# Design review: a nanobody against a Botrytis AMP-binding enzyme domain

The target is an AMP-binding enzyme C-terminal domain-containing protein from the fungus Botrytis. The sequence used here may be a single domain of it.

Target sequence: MERIIAAHPEVAAVLFVGTRRPKGALLVELRNRSEDKDVFLESLWPLVEEENKPVPYIARITRYMILITDEAIPMARSVKGTIERRGTVRLYEQKLDVLSAVHA

The site is largely helical, taking in the target's Lys37 to Trp45 and Leu91 to His103, along with loop and strand residues between Arg63 and Pro74. The binder is a 120-residue nanobody (VHH), numbered sequentially along its chain.

Starting design: DVQLVESGGGLVQAGGSLGLSCAASGTISSINAMGWYRQAPGKQREMVATSTSGGRLLYADSAKGRFTISRDNAKNTVYLQMNSLKPEDTAVYYCNYLEGVRTPFFVDYWGQGTQVTVSS

In silico complex, binder last:
């Protein structure tokens, strides 16, 4: 899923966050933060929907579990610029809990 | 779009109490979360407490037992009662409105922030 989503022209970085909870989440960093988020999501969703097909129903990503990162909370990166998964998940853990709680 | 106005910040001594409020106006979604984040100098913004439109409450570990979030849906207003304040609670507190709609992804709205300073 991440490799296919990362190929989208407007995606600078992407991270799939799976939890023991029923909902998976997708963290997306845009290349251009001035991009219209609604237009972006509509262009992204067909890719996510295709990647969901082989995924078990309860683990599939819904539209509501796609989060565009806030510049105030940037993804954690190594010195070389590579996304640090554990650090990024910790930074977004509380916001992901909020997203999950809104839809429960 | 949504506009957020925070109030209630100020200077308080350690062990004291302070109440924050945030009123949301504009186009208000029925599927949302309202809450408080804070940012201390040199640190990243972190969630303090959140109330969902469905009635769920979330607290950061640092806030549990000391802070109480409440919500008046009729006024689109969220409140944060902060008790037993400590110097490490010193930060700018931001109101957050997380809007969910059927088609688009969630969108964040932020207030301008209100300063809370806890002296020892």
């Amino acid at each position: 899923m991440e490799r296919i989503i990362a190929a989208h022209p407007e995606v600078a970085a992407v991270l799939f966050v799976g939890t023991r909870r029923p909902k998976g989440a997708l963290l997306v960093e845009l290349r251009n933060r001035s991009e219209d988020k609604d237009v972006f999501l509509e262009s992204l969703w067909p890719l996510v929907e295709e990647e969901n097909k082989p995924v078990p129903y309860i683990a599939r990503i819904t539209r509501y579990m796609i989060l565009i990162t806030d510049e105030a909370i940037p993804m954690a990166r190594s010195v070389k610029g590579t996304i640090e998964r554990r650090g990024t998940v910790r930074l977004y853990e509380q916001k992901l809990d909020v997203l999950s709680a809104v839809h429960a | 779009d949504v506009q957020l106005v925070e109030s209630g910040g100020g200077l308080v001594q350690a062990g004291g109490s302070l109440g924050l409020s945030c009123a949301a106006s504009g186009t208000i979604s029925s599927i949302n979360a309202m809450g408080w984040y804070r940012q201390a100098p040199g640190k990243q913004r972190e969630m303090v407490a959140t109330s969902t439109s469905g009635g769920r409450l979330l607290y950061a570990d640092s806030a549990k037992g000391r802070f109480t979030i409440s919500r008046d849906n009729a006024k689109n207003t969220v409140y944060l009662q902060m008790n037993s304040l400590k110097p490490e609670d010193t930060a700018v507190y931001y109101c957050n409105y997380l809007e969910g709609v059927r088609t688009p992804f969630f969108v964040d709205y932020w207030g301008q922030g209100t300063q809370v300073t806890v002296s020892s």

All structures and outcomes here are computed, and none has been checked by experiment. Each candidate carries one binder mutation and is compared with the reference, the best design up to that point.

## 1. Arg56 in CDR2

Lysine in place of Arg56 is predicted to make little difference to binding. Arginine rests against the target's Ala101 and Ala104, while lysine keeps only Ala101; elsewhere, binder Gln44 picks up target Pro74. Neither side chain has a charged partner, which may make them interchangeable. The starting design remains the reference.

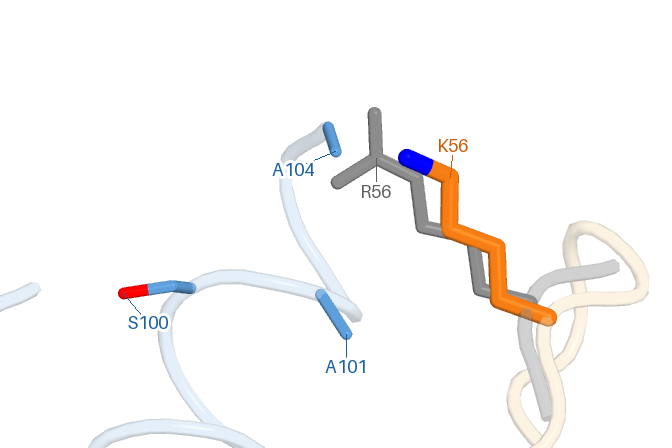
Lysine in place of Arg56 near target Ser100, Ala101 and Ala104, with the old side chain gray, the new one orange and the target's residues blue. Each close-up shows one of several predicted models, with close polar atoms joined by dashes; a bond that most other predictions lack is treated as absent in the text.

## 2. Val101 in CDR3

With arginine in place of Val101, binding to the target rises in the model. Valine only grazes the target's Tyr64, whereas the long, positive arginine forms a salt bridge with its Asp38. Binder Thr103 also gains contact with target Glu42 and a backbone hydrogen bond to target Arg63, which binder Phe105 now meets too. The charge pair plausibly anchors the loop. This candidate becomes the reference.

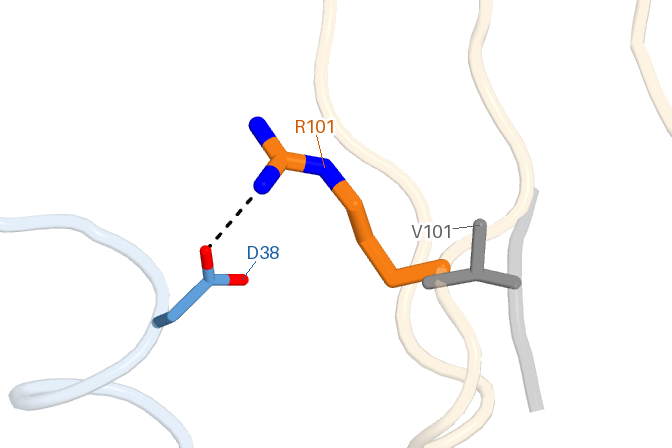
Arginine in place of Val101, shown with target Asp38.

## 3. Ile31 in CDR1

It would seem that serine in place of Ile31 leaves predicted affinity lower. Both residues just brush the target's Val102, so the local contact explains little. The losses lie in CDR3, where Arg101 parts from target Asp38 and Thr103 from target Glu42 and Arg63. Isoleucine's bulk may support that loop indirectly, and it is retained.

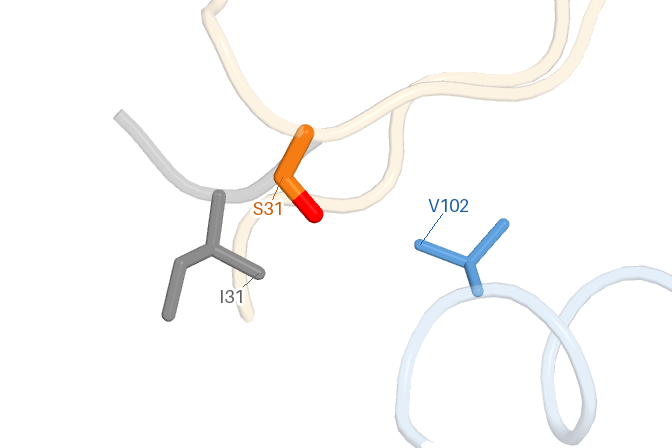
Serine in place of Ile31, beside target Val102.

## 4. Thr52 in CDR2

The binder is modified with aspartate in place of Thr52, and its predicted affinity falls sharply. Threonine sits against the target's Ala101 and Val102, but the candidate yields no reliable docked structure. A carboxylate would probably shed water on this nonpolar patch with no compensating partner. The reference stands.

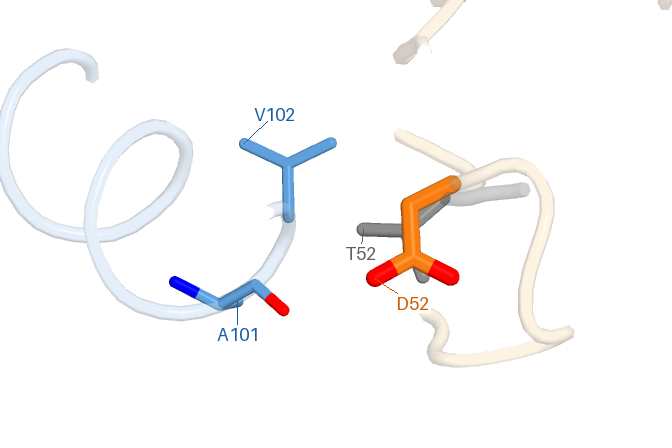
Aspartate in place of Thr52, laid onto the reference pose near target Ala101 and Val102.

## 5. Asp108 in CDR3

Leucine in place of Asp108 is expected to impair binding severely. Aspartate forms a salt bridge with the target's Lys95, which leucine's hydrocarbon side chain cannot reproduce. The model finds no dependable placement for this candidate, suggesting that the charge pair helps locate the binder. Aspartate stays.

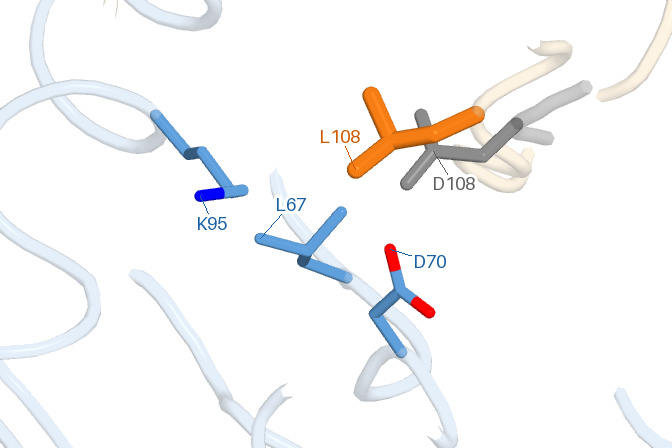
Leucine in place of Asp108, with target Leu67, Asp70 and Lys95.

## 6. Asp108 in CDR3

With proline in place of Asp108, modelled binding drops steeply, and the binder's placement is again uncertain. Proline cannot pair with target Lys95, and it also restricts the backbone. Since leucine fares similarly, the missing carboxylate is the simplest shared explanation. The mutation is set aside.

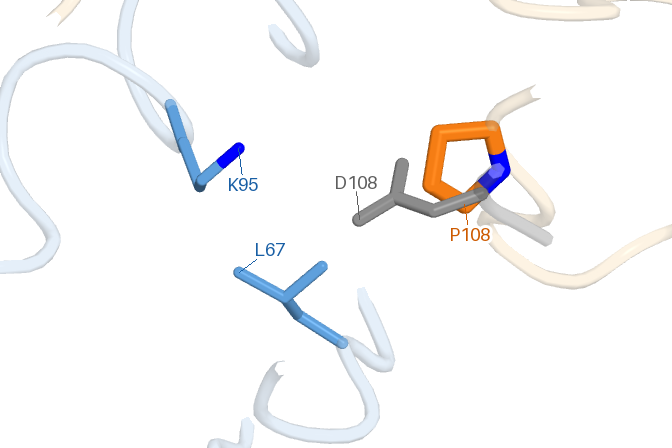
Proline in place of Asp108, with target Leu67 and Lys95.

## 7. Arg56 in CDR2

Lysine in place of Arg56, now alongside Arg101, seems to leave predicted affinity about where it was. Arginine lies against the target's Ala101, while lysine only skims Ala101 and Ala104. As before, this contact appears to contribute little, and the reference is unchanged.

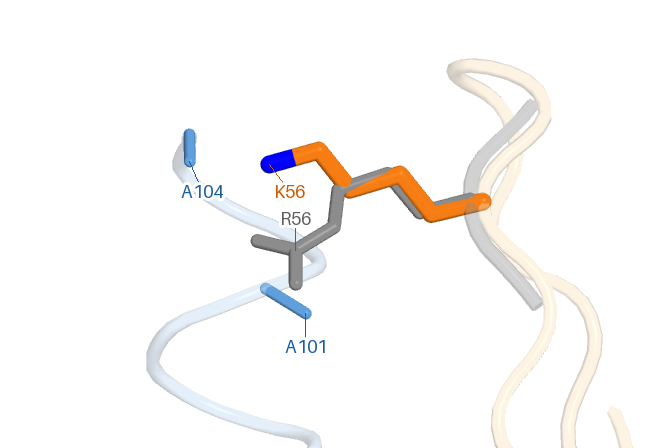
Lysine in place of Arg56, near target Ala101 and Ala104.

## 8. Phe105 in CDR3

The binder takes alanine in place of Phe105, and its computed affinity falls. The phenyl ring covers the target's Leu41, Glu42 and Arg63, whereas a methyl group scarcely reaches Leu41 and Ile66. Binder Phe106 gains target Leu67, but binder Thr103 and Pro104 lose target Arg63, and binder Leu58 loses target Asp97. The ring probably fills space and braces its neighbours, so it is kept.

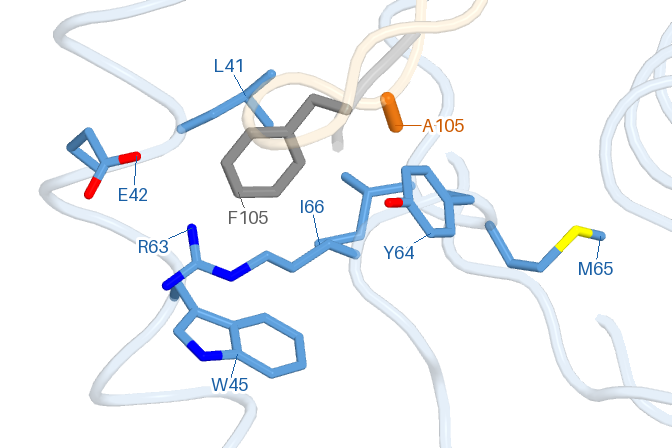
Alanine in place of Phe105, among target residues including Leu41, Glu42, Trp45, Arg63 and Ile66.

## 9. Thr103 in CDR3

Tyrosine in place of Thr103 is predicted to weaken binding. Threonine touches the target's Glu42 and makes a backbone hydrogen bond to its Arg63; tyrosine holds no stable contact. Binder Gln44 gains target Pro74, but binder Val107 and Trp110 lose target Lys37 and Ile73, respectively. The ring may be too bulky for the loop to sit close. Threonine stays.

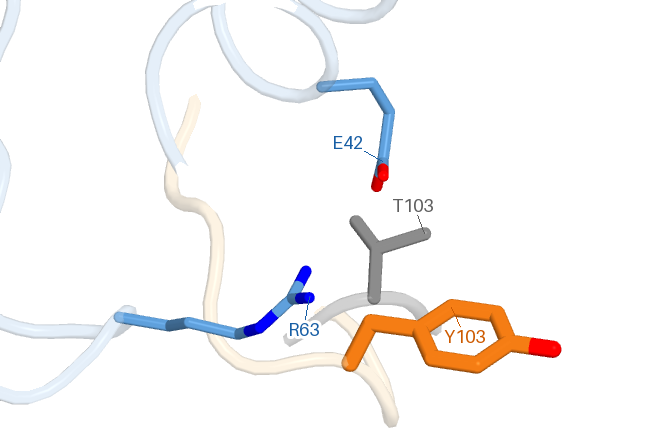
Tyrosine in place of Thr103, with target Glu42 and Arg63.

## 10. Asn96 in CDR3

With lysine in place of Asn96, binding drops heavily in the model. Neutral asparagine lightly touches the target's Lys95, whereas lysine brings a like charge close to it, and repulsion may explain why the binder shifts. New contacts include a backbone hydrogen bond from binder Gly100 to target His103. However, binder Arg101, Thr103 and Gln44 lose target Asp38, Glu42 and Leu91, respectively. The reference holds.

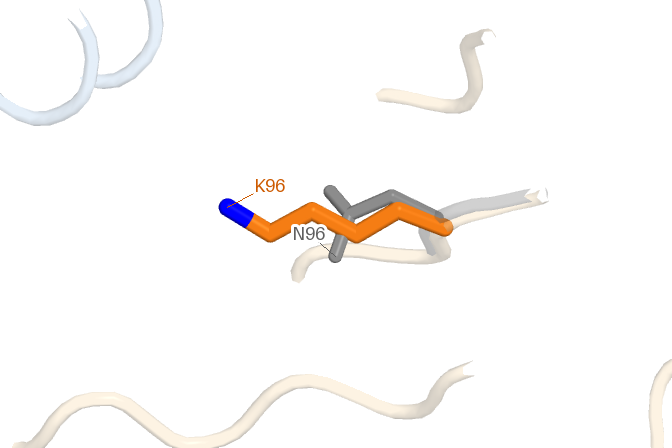
Lysine in place of Asn96, with the old binder laid onto the new pose and no target residue close enough to draw.

## 11. Arg101 in CDR3

It would seem that tyrosine in place of Arg101 leaves modelled affinity lower. The salt bridge to target Asp38 disappears, and tyrosine finds no lasting partner. Binder Thr103 loses target Glu42 and Arg63, and binder Trp110 loses target Ile73. Both valine and tyrosine trail arginine, which points to positive charge and reach mattering more than bulk. Arginine is retained.

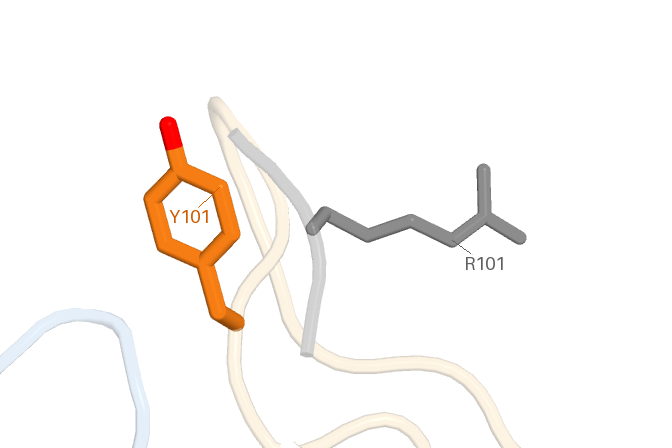
Tyrosine in place of Arg101, with the old binder laid onto the new pose and no target residue within drawing range.

## 12. Thr52 in CDR2

The binder is given phenylalanine in place of Thr52, and its predicted affinity falls a long way. No credible complex emerges to compare with threonine's fit against target Ala101 and Val102. The ring suits a nonpolar surface but probably lacks room. Taken with the aspartate result, this suggests a need for something small and uncharged. Threonine remains.

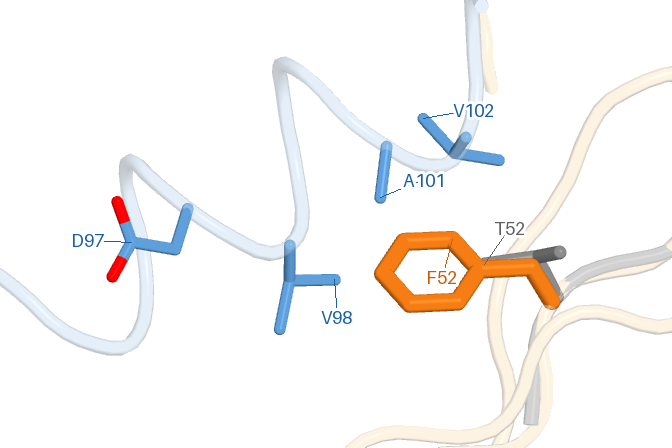
Phenylalanine in place of Thr52, laid onto the reference pose near target Asp97, Val98, Ala101 and Val102.

## 13. Ser53 in CDR2

Threonine in place of Ser53 is expected to impair binding. Serine has only a glancing contact with the target's Val102, and threonine has no consistent one. The added methyl group might disturb the loop, but the contacts do not really explain the result. Serine is kept.

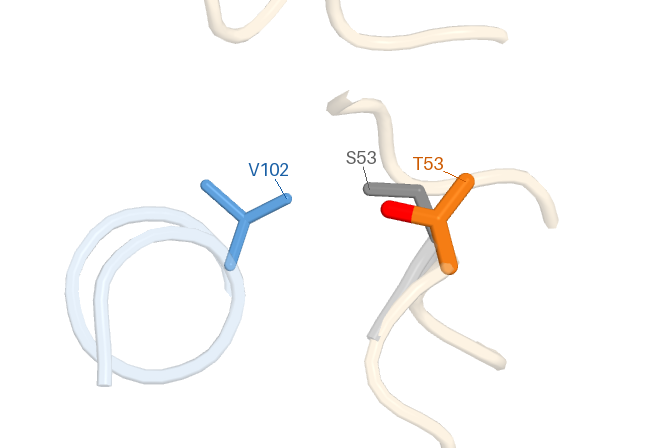
Threonine in place of Ser53, near target Val102.

## 14. Thr50 in CDR2

With serine in place of Thr50, predicted binding drops. Both side chains meet the target's Val98, yet binder Thr103 loses its hold on target Glu42 and Arg63. Threonine's methyl group may seat the binder more snugly against the valine, though the link to CDR3 is unclear. The reference stands.

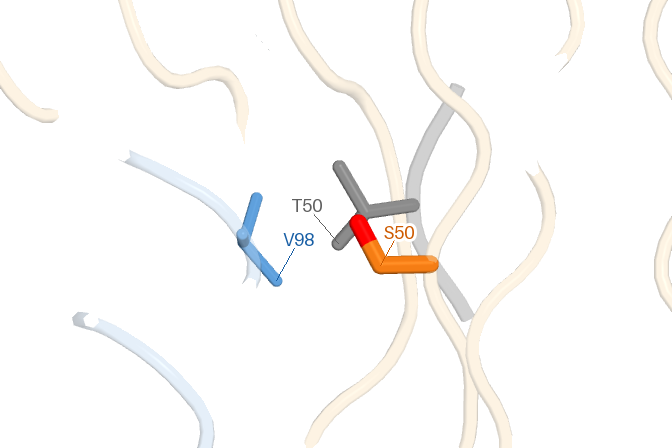
Serine in place of Thr50, against target Val98.

## 15. Phe106 in CDR3

Methionine in place of Phe106 appears to leave computed affinity higher. Phenylalanine contacts the target's Tyr64, Leu99 and Val102; methionine keeps Tyr64 and Leu99 and trades Val102 for His103. A flexible, nonpolar chain may follow this surface better than a rigid ring. The gain comes despite binder Thr103 losing target Glu42 and binder Trp110 losing target Ile73. Methionine joins Arg101 in the reference.

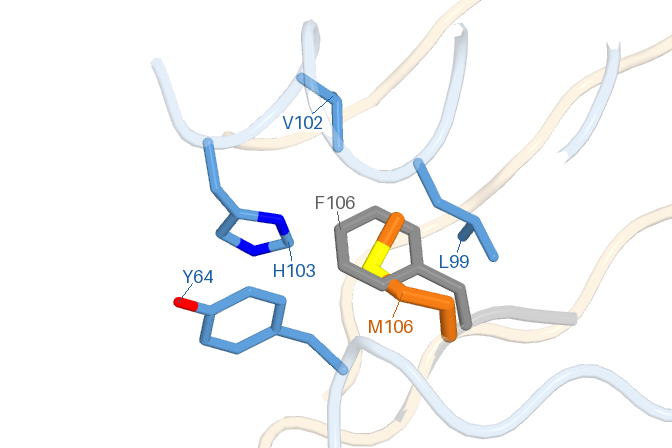
Methionine in place of Phe106, with target Tyr64, Leu99, Val102 and His103.

## 16. Phe105 in CDR3

The binder is modified with valine in place of Phe105, and its expected affinity falls. In this reference the ring spans the target's Leu41, Glu42, Trp45 and Arg63, while valine reaches only Leu41 and Ile66. Binder Tyr37 gains a hydrogen bond to target Lys95, among other new contacts, but binder Thr103 loses its bond to target Arg63 and binder Leu98 leaves target Leu99. Like alanine, valine seems too small, so phenylalanine stays.

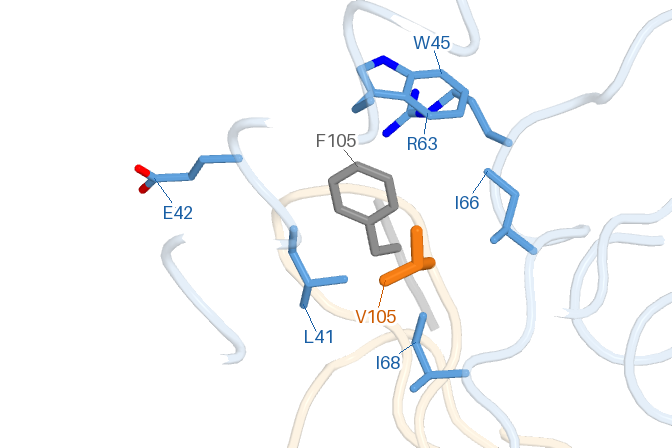
Valine in place of Phe105, with target Leu41, Glu42, Trp45, Arg63, Ile66 and Ile68.

## 17. Leu58 in CDR2

Tyrosine in place of Leu58 is predicted to improve binding. It keeps leucine's contacts with target Asp97 and Val98, although both it and binder Thr52 give up target Ala101. Elsewhere, binder Ile31 settles on target Val102, binder Tyr37 meets target Ile73, and binder Gln44 hydrogen-bonds to the backbone of target Pro74. The broad ring may seat the whole binder better. This candidate becomes the reference.

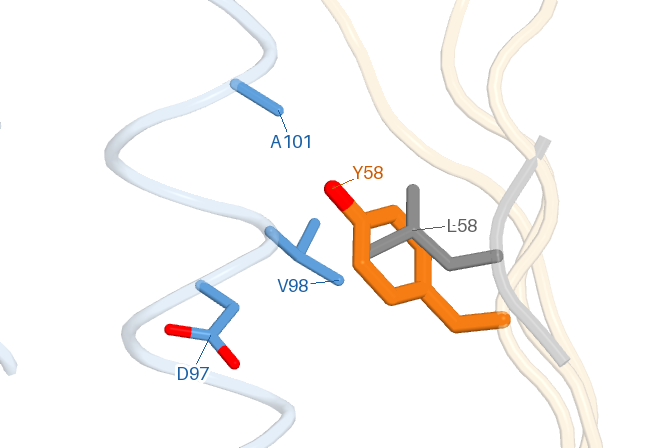
Tyrosine in place of Leu58, with target Asp97, Val98 and Ala101.

## 18. Tyr58 in CDR2

With arginine in place of Tyr58, modelled binding drops sharply. Arginine forms salt bridges with the target's Glu93 and Asp97, but it leaves Val98 and approaches the like-charged Arg21. Binder Arg45 and Tyr59 lose their backbone hydrogen bonds to target Ala72 and Gln94, respectively, and binder Met47 loses target Lys95. The new charge pairs apparently cannot offset the repulsion and lost packing. Tyrosine is retained.

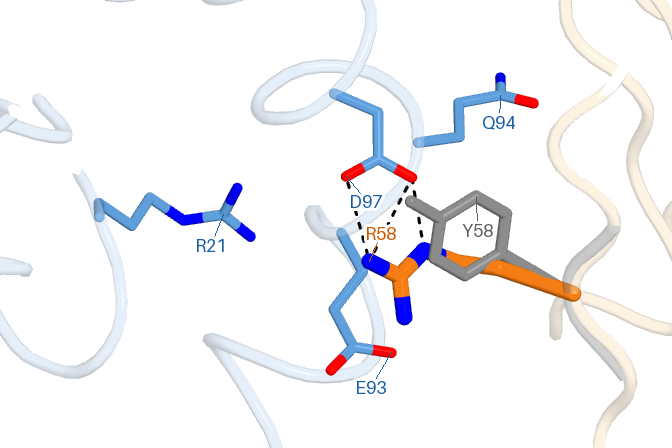
Arginine in place of Tyr58, with the old binder laid onto the new pose near target Arg21, Glu93, Gln94 and Asp97.

## The final design and what the target wants

The best design overall is candidate 17, carrying arginine in place of Val101, methionine in place of Phe106 and tyrosine in place of Leu58. It is predicted to bind far better than the starting design, with moderate confidence in the interface.

Final design: DVQLVESGGGLVQAGGSLGLSCAASGTISSINAMGWYRQAPGKQREMVATSTSGGRLYYADSAKGRFTISRDNAKNTVYLQMNSLKPEDTAVYYCNYLEGRRTPFMVDYWGQGTQVTVSS

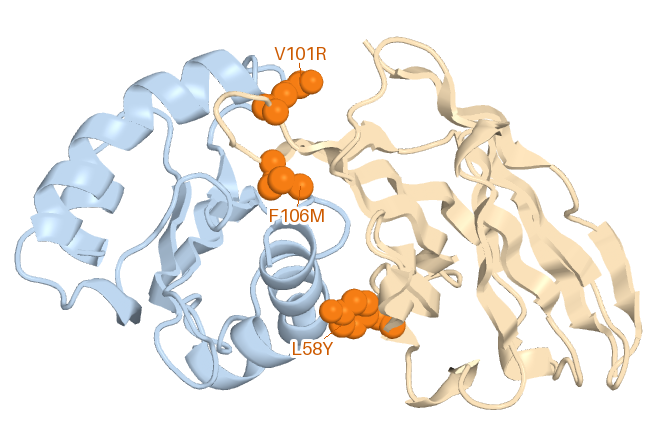
The whole final complex, with the target pale blue, the binder pale orange and side chains that differ from the start as orange spheres.

In the binder's CDR3, the predictions favor Arg101 paired with target Asp38, and Asp108 paired with target Lys95 and, in the final model, Lys37. Between them, they favor compact Thr103 beside target Arg63, a large ring at 105 over target Leu41, Glu42, Trp45 and Arg63, and flexible Met106 against target Tyr64, Leu99, Val102 and His103.

Along the target's C-terminal helix, they favor binder Thr50 on Val98, small, neutral Thr52 and hydrophobic Ile31 on Val102, and Tyr58 across Asp97 and Val98. Binder position 53 does better with serine than threonine, while 56 accepts arginine or lysine. The framework's Gln44 and Arg45 add hydrogen bonds to the backbone of target Pro74 and Ala72, though neither is tested by mutation.

The predictions argue against shrinking binder positions 31, 50 or 105, or putting tyrosine at 101 or 103. They weigh most heavily against removing the acid at 108, placing an acid or a bulky ring at 52, and adding positive charge at 58 or 96, where the target already presents positive residues of its own.